Recognition of a Clostridioides cupin domain by an antibody Fv

The target was a cupin domain-containing protein from an unclassified Clostridioides, possibly represented here by a single domain.

Target sequence: MVEQIFKLSVPNNERIVKKVISHEDFSYLQIVLNKGDKLAKYLSNANTYITVVRGTLSICLGKQEIHQYNAGILLKIPINTKIDVKNLHDDVLELIVIKVPVS

Starting Fv: VH: QVQLVQSEAEVKKPGSSVKVSCKASGGTFEDYFFSWVRQAPGQGLEWMGGILLLFDSTNYAQKFQGRVTITADKSTSTAYMELSSLRSEDTAVYYCARPRRGIRGSGGEDKDYWGQGTLVTVSS VL: DIQMTQSPSSLSASVGDRVTITCRASQSIRSDLNWYQQKPGKAPKLLIYAASKLESGVPSRFSGSGSGTDFTLTISSLQPEDFATYYCQQDFGDPYTFGQGTKVEIK

Predicted complex (target, then binder):
């Protein structure tokens, strides 16, 4: 087959952190956070694209105040940005995260 | 349940390097942020740096920038901290830790876990 | 770097006393503050995270409050096992700095 197929996990009340594609030229991740879950805070080392697939993303970028984004929103976050991601809501939060290294 | 087991105490000469290991068992290693913290005798806690495995994102305290290297080996579930150009003031207990991942209380895996500490003594 | 200043550096108190330890950040850290307890020869133990949330298995006599730059750890009724050194730590911005510590001695 000419296409290469990757499968995402089905959210099932468990935390999911899956590197769907891990490549030197970009990374594609599926992240599912239940109520009260978070990612460890980190400094972006690549251009980072976060798609909110479901739920509500609560996020602090750099020194900004917390902002909330509903499903259907795509964020572009530049390199060297401190990223703090949480699920502060009852509904499950599902994100697709793509990292594109600066060449 | 997560456990962090560190390598044994070491005695090093000034100018050399040390590499401390931290082997994790339990939990999902790929989702770990490993933090490294040291404590000189009779002194307070000092954060050195960490690695978020999910994004291969390392972060170092400015004081250690250029001397510290934090890595991880997924196949052995082991994080490493290497400190080079050792000085006598680097004599300390070195801890690895996995900070909690959530803001609400949860089951066993979402807790703060610490290794037992590794004494590194730098003397001539 | 964000400096964390604890007060007092040490204190002596009796069993049953209410003990208050303060921690001040050099800039706003919102509520990204942790409190640790450390006994001699042991790794630090997390007591409070997110300024006010109690870690699993920690006695309810421990409580935390504050936001922005000023934070407080309170032990409502000091017990013999609470003899230790206490550290605040911010995890708002790298490096994730600790306060200098507060040694609590029981009379």
């Amino acid at each position: 087959m000419v296409e290469q197929i990757f499968k995402l996990s089905v959210p099932n009340n468990e935390r999911i952190v899956k590197k769907v594609i891990s490549h030197e030229d970009f990374s594609y991740l599926q992240i599912v956070l239940n109520k009260g879950d978070k990612l460890a805070k980190y400094l972006s080392n690549a251009n980072t694209y976060i798609t909110v697939v479901r739920g509500t993303l609560s996020i602090c970028l750099g020194k900004q105040e917390i902002h909330q984004y509903n499903a259907g929103i795509l964020l572009k976050i530049p390199i060297n940005t401190k990223i703090d991601v949480k699920n502060l809501h009852d509904d499950v939060l599902e994100l697709i995260v793509i990292k594109v290294p600066v060449s | 349940q997560v456990q962090l087991v560190q390598s044994e105490a070491e005695v090093k000469k000034p100018g050399s390097s040390v590499k401390v290991s931290c082997k994790a068992s339990g939990g999902t290693f790929e989702d770990y942020f490993f933090s490294w913290v040291r404590q000189a005798p009779g002194q307070g806690l000092e954060w050195m740096g960490g690695i978020l495995l999910l994004f291969d994102s390392t972060n170092y305290a400015q004081k250690f920038q250029g001397r510290v290297t934090i890595t991880a080996d997924k196949s052995t579930s082991t994080a490493y901290m290497e400190l080079s150009s050792l000085r006598s003031e680097d004599t300390a207990v070195y801890y690895c830790a996995r900070p909690r991942r959530g803001i609400r209380g949860s089951g066993g895996e979402d807790k703060d876990y610490w290794g037992q500490g590794t004494l590194v003594t730098v003397s001539s | 770097d964000i400096q964390m200043t604890q007060s007092p550096s040490s204190l002596s108190a009796s069993v049953g006393d209410r003990v208050t330890i303060t921690c001040r950040a050099s800039q706003s850290i919102r509520s990204d503050l942790n409190w640790y307890q450390q006994k001699p020869g042991k790794a630090p133990k997390l007591l409070i995270y997110a300024a006010s949330k109690l870690e699993s298995g920690v006695p309810s006599r421990f409580s935390g409050s504050g936001s922005g730059t000023d934070f407080t750890l309170t032990i409502s009724s000091l017990q013999p096992e609470d003899f230790a050194t206490y550290y605040c730590q911010q995890d708002f911005g790298d490096p994730y700095t600790f306060g200098q510590g507060t040694k609590v001695e029981i009379k």

The site combined strands and loops. Target residues V17, L29, A40, Y42 and V97 offered a largely nonpolar surface, accompanied by many basic side chains, among them R15, K19, K41, K86 and K99. The starting Fv covered the nonpolar part mainly with CDR-H2, met R15 with CDR-H1, ran CDR-H3 along the loop from K35 to K38, and faced K41 with acidic VL residues.

All structures and binding outcomes described here were predicted by computation, and none came from an experiment. Numbering is sequential along each chain. Antibody residues carry the prefix VH or VL, and unprefixed residues belong to the target.

1. VH F55Y, in CDR-H2, scored below the starting design, which remained the baseline. The phenylalanine had lain against L29, L39, Y42, V97 and K99, with a backbone hydrogen bond to K99. The variant could not be placed reliably, so its contacts were unknown, but a hydroxyl may have been costly to bury in such nonpolar surroundings.

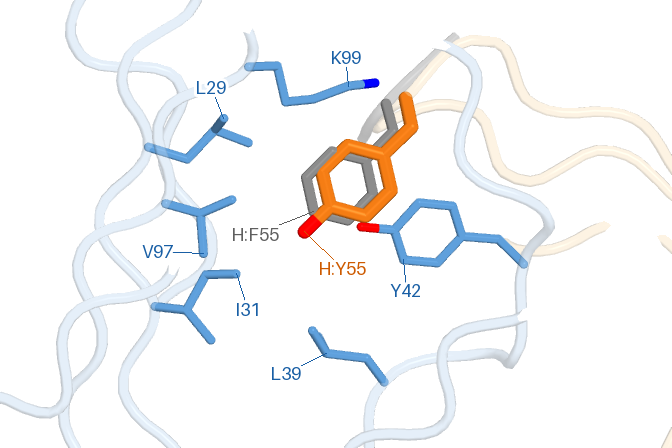
VH F55Y is shown with the old side chain in gray, the new one in orange, and target residues L29, I31, L39, Y42, V97 and K99 in blue. These views use one predicted model apiece and draw its polar contacts as dashes; some don't hold up in repeat predictions, and the text doesn't count them.

2. VH F34I + VH S106D + VH G107S + VL D32E scored above the baseline and replaced it. The VH positions, in CDR-H1 and CDR-H3, made no persistent target contact before or after. In CDR-L1, the longer glutamate kept the aspartate's salt bridges to K41 and K86 and stayed near the like charge of D84. Elsewhere VH E30 gained a salt bridge to K19, VH D110 approached the acidic D37, and VH F55 lost touch with V97. No single substitution could be credited.

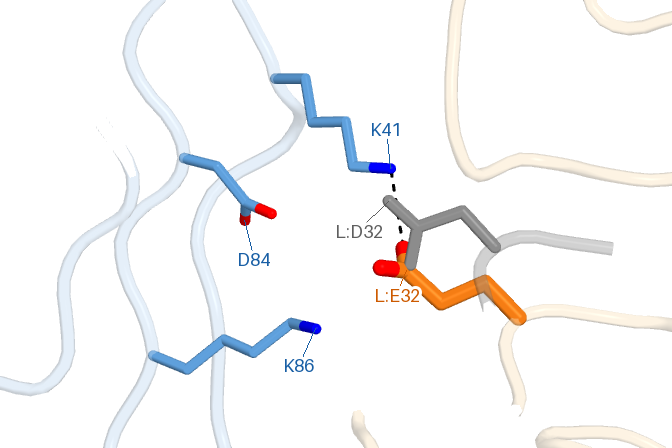
VL D32E is shown beside target residues K41, D84 and K86.

3. With VH L52M, in CDR-H2, the Fv scored above the baseline, and the substitution was carried forward. The baseline's leucine had rested on Y42, whereas methionine reached both A40 and Y42. Its flexible, unbranched side chain probably fitted this surface better, although the VH E30 salt bridge to K19 and the VH F55 backbone hydrogen bond to K99 were lost.

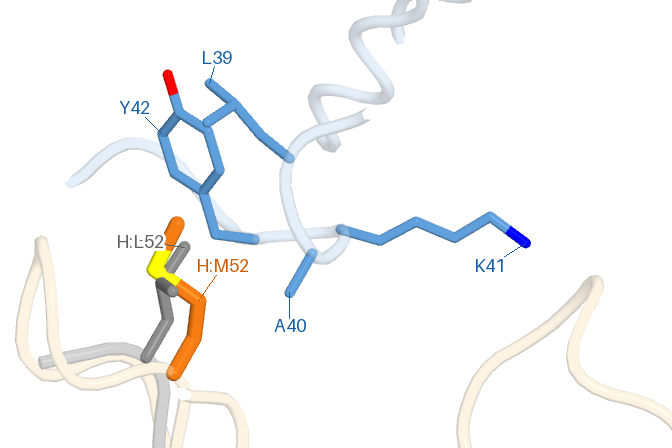
VH L52M is shown with target residues L39, A40, K41 and Y42.

4. VH F55Y, now made in the updated baseline, scored far below it. Tyrosine touched L29, Y42 and K99 just as phenylalanine had, and VH R101 gained a backbone hydrogen bond with K38. These contacts did not explain the drop, though a hydroxyl stripped of water and given no partner would fit both results at this position.

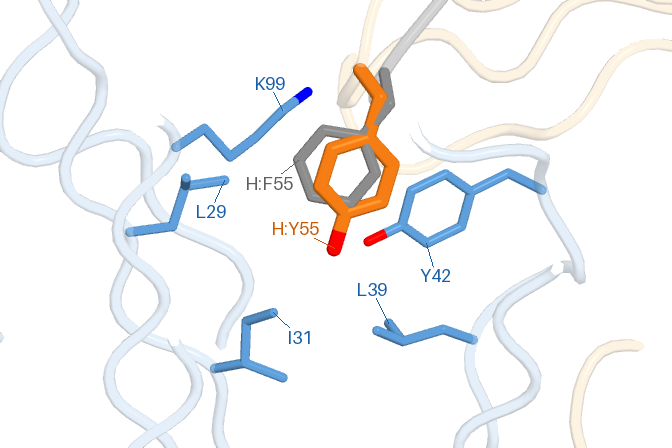
VH F55Y appears among target residues L29, I31, L39, Y42 and K99.

5. The combination VH D31Y + VH M52D + VH R101L + VH R104D scored far below the baseline. Spanning all three VH CDRs, it replaced the aspartate paired with R15, the methionine lying on A40 and Y42, and the arginines that touched R15 and the K35–G36 segment. No dependable binding geometry emerged. Losing a salt bridge and putting charge on a nonpolar surface were plausible costs, but their shares could not be separated.

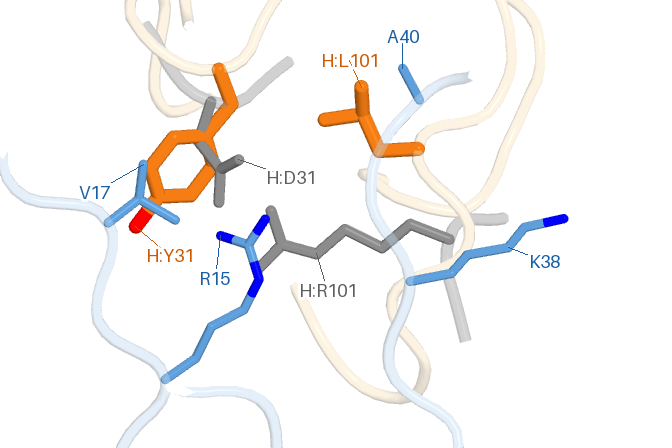
VH D31Y and VH R101L are shown with target residues R15, V17, K38 and A40.

6. VH L54K + VH S57N + VH G105R + VL D91T gave a variant that scored far below the baseline. Beforehand, VH L54 had contacted V17 and L29, VH S57 had hydrogen-bonded to the L43 backbone, and the backbone of VL D91 in CDR-L3 had bonded to K41. VH G105 had no lasting contact. The variant's placement was uncertain, and shifting the charge toward positive may have been unfavorable against so basic a site.

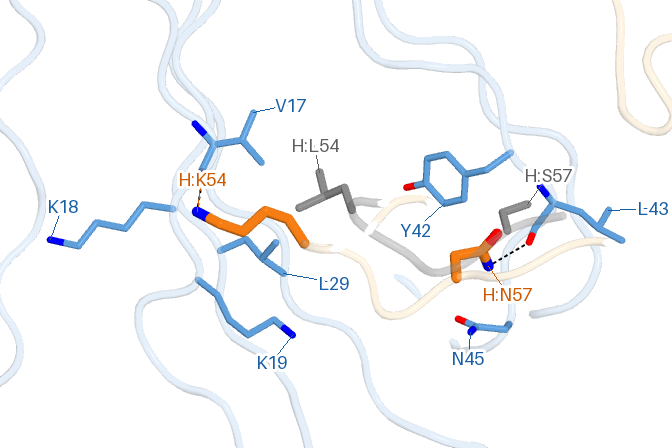
VH L54K and VH S57N are shown near target residues including V17, K19, L29, Y42 and L43.

7. The CDR-H3 substitution VH R101G scored far below the baseline. Arginine had lain against R15 despite their like charges, while glycine only grazed K38 and A40. VH I103 exchanged its G36 contacts for contacts with R15, and VH R104 left K35. The long side chain thus seemed to help hold the loop in position, a task poorly suited to flexible glycine.

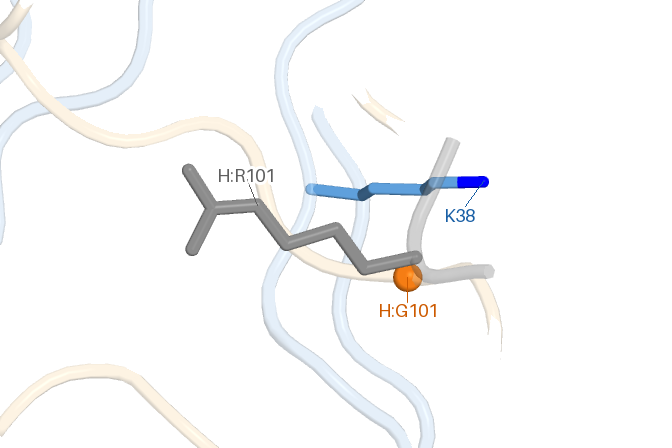
VH R101G is shown near target residue K38, with the earlier binder superimposed on the new pose.

8. VH G105S, also in CDR-H3, scored about level with the baseline and was not retained. Neither glycine nor serine engaged the target steadily, consistent with a small side chain being tolerated here without adding anything.

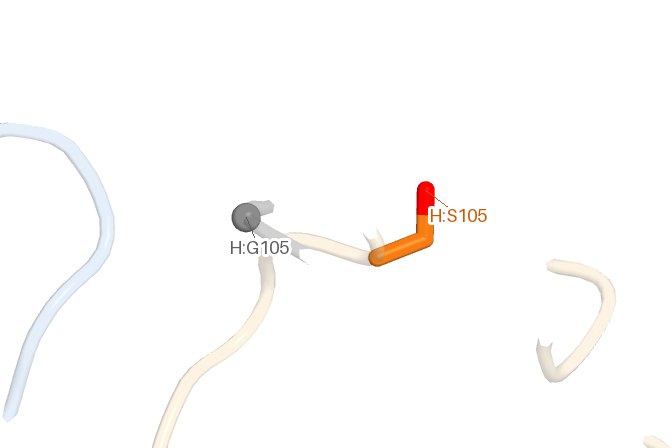
VH G105S is shown with the earlier binder superimposed on the new pose and no target residue near enough to draw.

9. The variant carrying VH S57I, in CDR-H2, scored below the baseline. Serine had touched Y42 and hydrogen-bonded to the L43 backbone. Isoleucine kept the Y42 contact and reached N45, but had no hydroxyl for that bond, which probably mattered more than the added bulk. Backbone hydrogen bonds also changed elsewhere, with VH R101 gaining K38 and VL F92 losing K41.

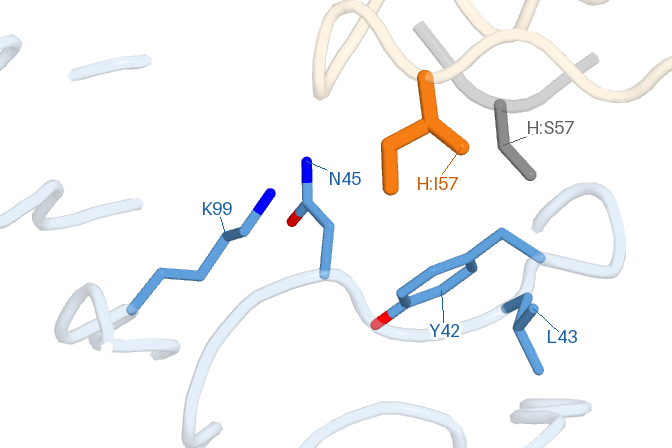
VH S57I appears beside target residues Y42, L43, N45 and K99.

10. Together, VH D31Y + VH M52F + VL E32W + VL G93Y scored far below the baseline. Aromatic rings replaced the acids paired with R15, K41 and K86, the methionine on A40 and Y42, and a CDR-L3 glycine that brushed K82. The prediction did not settle on a reliable complex. Lost charge pairing and crowding were both possible causes.

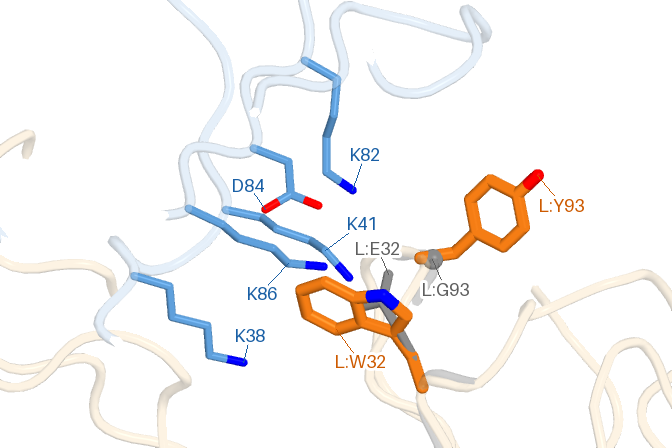
VL E32W and VL G93Y are shown with target residues K38, K41, K82, D84 and K86, the variant superimposed on the earlier design's pose.

11. VH R101Y scored far below the baseline. Tyrosine preserved the contact with R15, removed the meeting of like charges and added a backbone hydrogen bond with K38. The backbones of VH F55 and VH D56 also gained bonds to K99 and N45, respectively. These apparently favorable changes left the outcome unexplained.

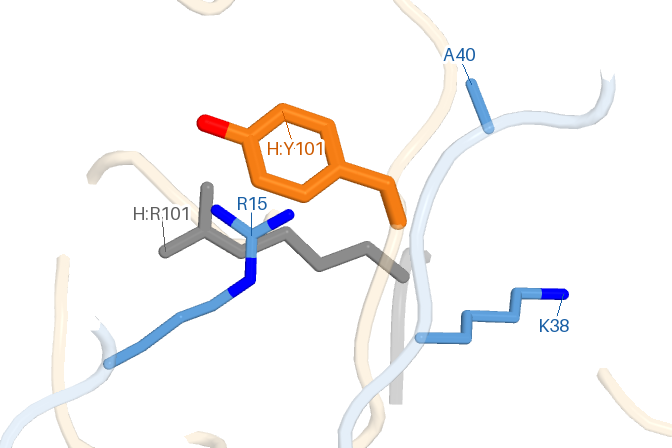
VH R101Y is shown with target residues R15, K38 and A40.

12. The charge reversal VH R101D scored below the baseline. Aspartate did not pair with R15, which the arginine had touched, but contacted A40 and bonded to K38 through its backbone. The Fv shifted, losing the contacts of VH D31 with V17, VH F33 with A40 and VH I103 with G36, while gaining others at K63, Q64 and K99. As with glycine and tyrosine, removing the apparent repulsion brought no net benefit, suggesting that arginine's particular shape and chemistry suited this position.

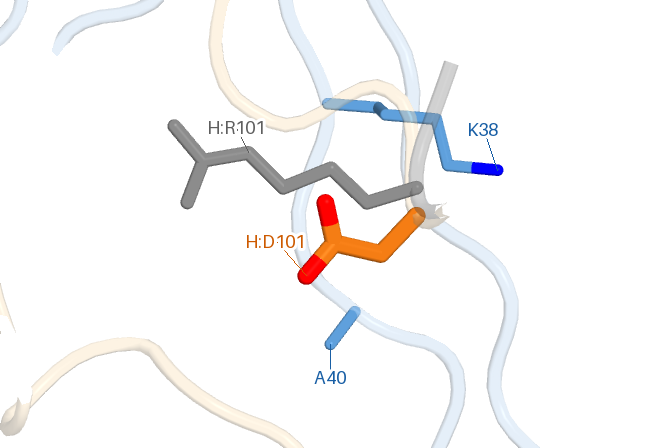
VH R101D is shown near target residues K38 and A40, with the earlier binder superimposed on the new pose.

13. With VH L54Y in CDR-H2, the design scored far below the baseline. Leucine had fitted against V17 and L29, its backbone hydrogen-bonded to K19. Tyrosine kept V17 but gave up L29 and K19, reaching L39 and bonding to the A40 backbone instead. Hydrogen bonds around K38 and K41 changed as well. The larger ring apparently could not reproduce the leucine's fit.

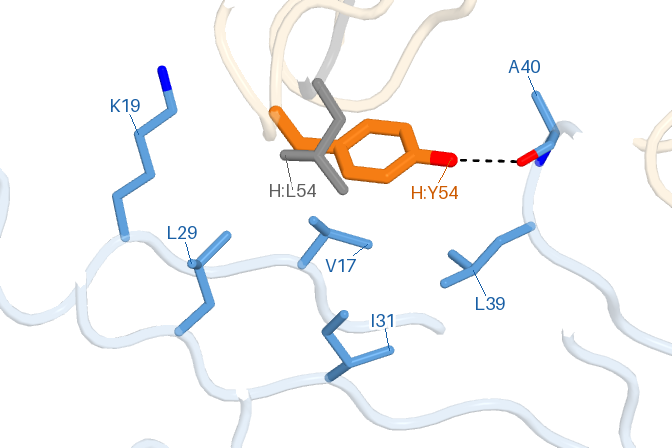
VH L54Y appears among target residues V17, K19, L29, I31, L39 and A40.

14. VH G105Y scored below the baseline. Neither residue made a persistent target contact, and the only other change was that VH D110 no longer lay near D37, so the contacts offered no explanation. Since serine had been tolerated, the ring's bulk may have disturbed CDR-H3 itself.

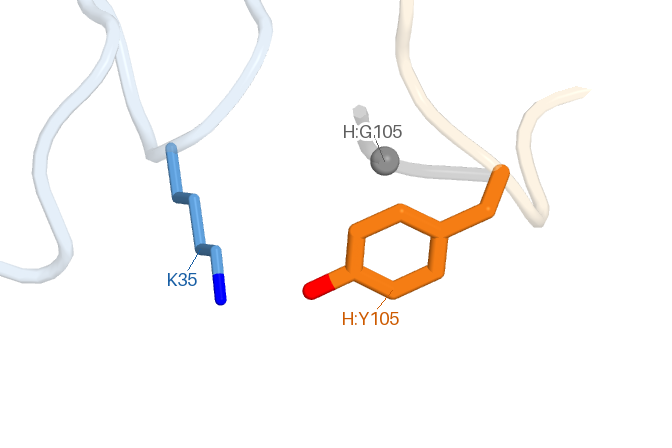
VH G105Y is shown with target residue K35.

15. Introducing VH I103K into CDR-H3 produced a variant that scored below the baseline. Isoleucine had touched G36 and K86 and formed a backbone-to-backbone hydrogen bond with G36. Lysine contacted only D37, without a salt bridge, and VH R104 lost K35, although VH F55 regained its bond to K99. A positive charge was probably a poor match for this lysine-rich neighborhood.

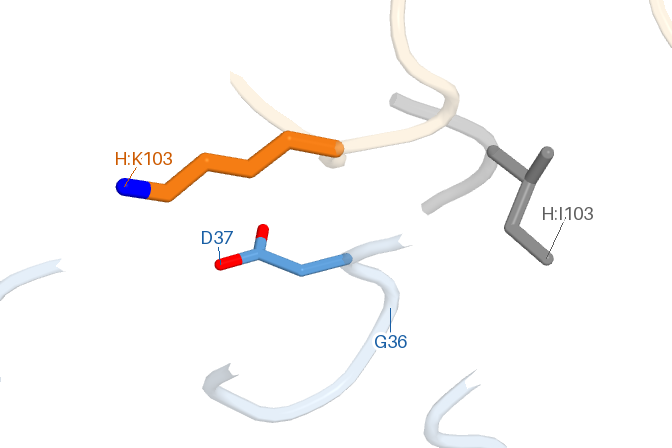
VH I103K is shown beside target residues G36 and D37, with the earlier binder superimposed on the new pose.

16. VH D31I, in CDR-H1, scored far below the baseline. Aspartate had lain against R15 and V17 and formed a salt bridge with R15, whereas isoleucine kept only V17. With no other contacts changing, the lost pairing with R15 was the likely cause.

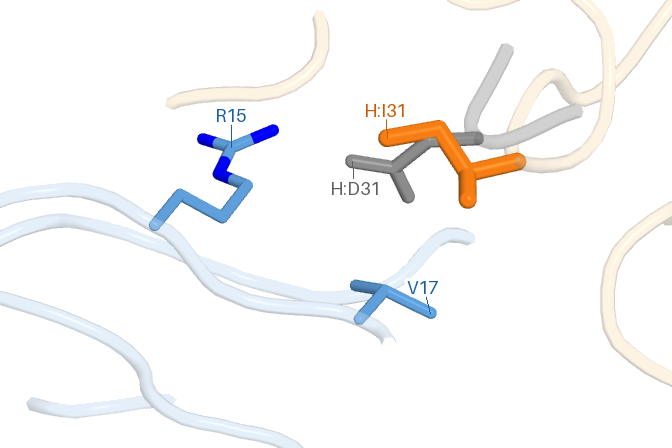
VH D31I is shown with target residues R15 and V17.

17. At the same position, VH D31Y scored far below the baseline. Tyrosine still touched R15 and V17 and hydrogen-bonded to their backbones, but the salt bridge was gone, as were the backbone bonds from VH L54 to K19 and VL F92 to K41. Taken with the isoleucine variant, this suggested that neutral contacts could not stand in for the negative charge.

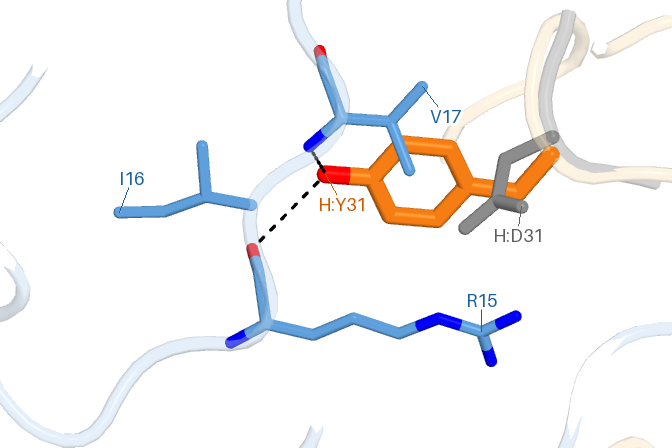
VH D31Y appears beside target residues R15, I16 and V17.

18. VL D94F, in CDR-L3, scored above the baseline and was kept. It exchanged a salt bridge with K82 for ring contacts with K41 and Y42. The backbones of VH F55 and VH D56 gained hydrogen bonds to K99 and N45, respectively, and VL R30 bonded to the Q64 backbone, while VL F92 lost its bond to K41. Covering Y42 and the hydrocarbon part of K41 was plausibly worth more than this particular ion pair.

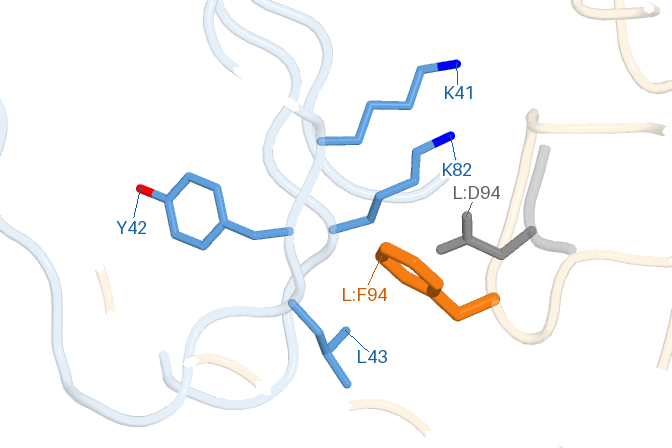
VL D94F is shown with target residues K41, Y42, L43 and K82.

Variant 18 was the best design overall, carrying VH F34I + VH L52M + VH S106D + VH G107S + VL D32E + VL D94F. It scored far above the starting Fv, and its interface was predicted with confidence.

Final Fv: VH: QVQLVQSEAEVKKPGSSVKVSCKASGGTFEDYFISWVRQAPGQGLEWMGGIMLLFDSTNYAQKFQGRVTITADKSTSTAYMELSSLRSEDTAVYYCARPRRGIRGDSGEDKDYWGQGTLVTVSS VL: DIQMTQSPSSLSASVGDRVTITCRASQSIRSELNWYQQKPGKAPKLLIYAASKLESGVPSRFSGSGSGTDFTLTISSLQPEDFATYYCQQDFGFPYTFGQGTKVEIK

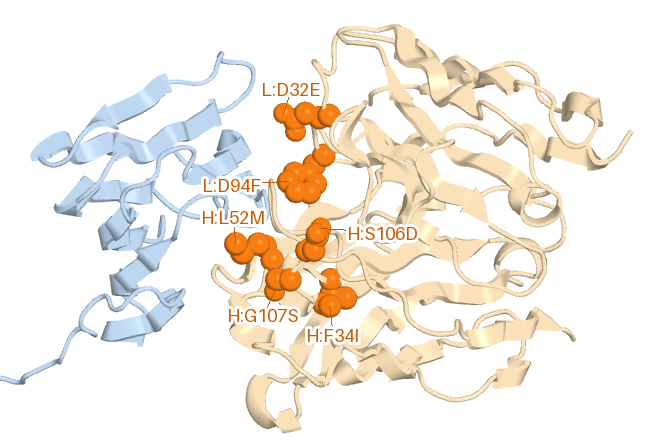
The whole final complex is shown with the target in pale blue, the Fv in pale orange and the side chains that differ from the start as orange spheres.

Against this target, the predictions favored a closely fitted nonpolar center supplied by CDR-H2: methionine at VH 52 over A40 and Y42, leucine at VH 54 on V17 and L29, and phenylalanine at VH 55 among L29, Y42, V97 and K99. Serine at VH 57 provided a small hydrogen-bonding partner for the L43 backbone, and phenylalanine at VL 94 extended the cover of Y42. Around that center they favored aspartate at VH 31 opposite R15, with arginine at VH 101 and isoleucine at VH 103 setting CDR-H3 against R15 and the G36 loop. An acid at VL 32 faced K41 in every baseline, though its contribution was never isolated.

The predictions disfavored tyrosine at VH 54, 55 or 105, isoleucine at VH 57, lysine at VH 103, removal of the VH 31 charge, and every replacement tried for VH R101. Extra contacts and the relief of like charges were unreliable guides. The single substitutions that improved predicted binding both added nonpolar contact along the target's A40–Y42 stretch.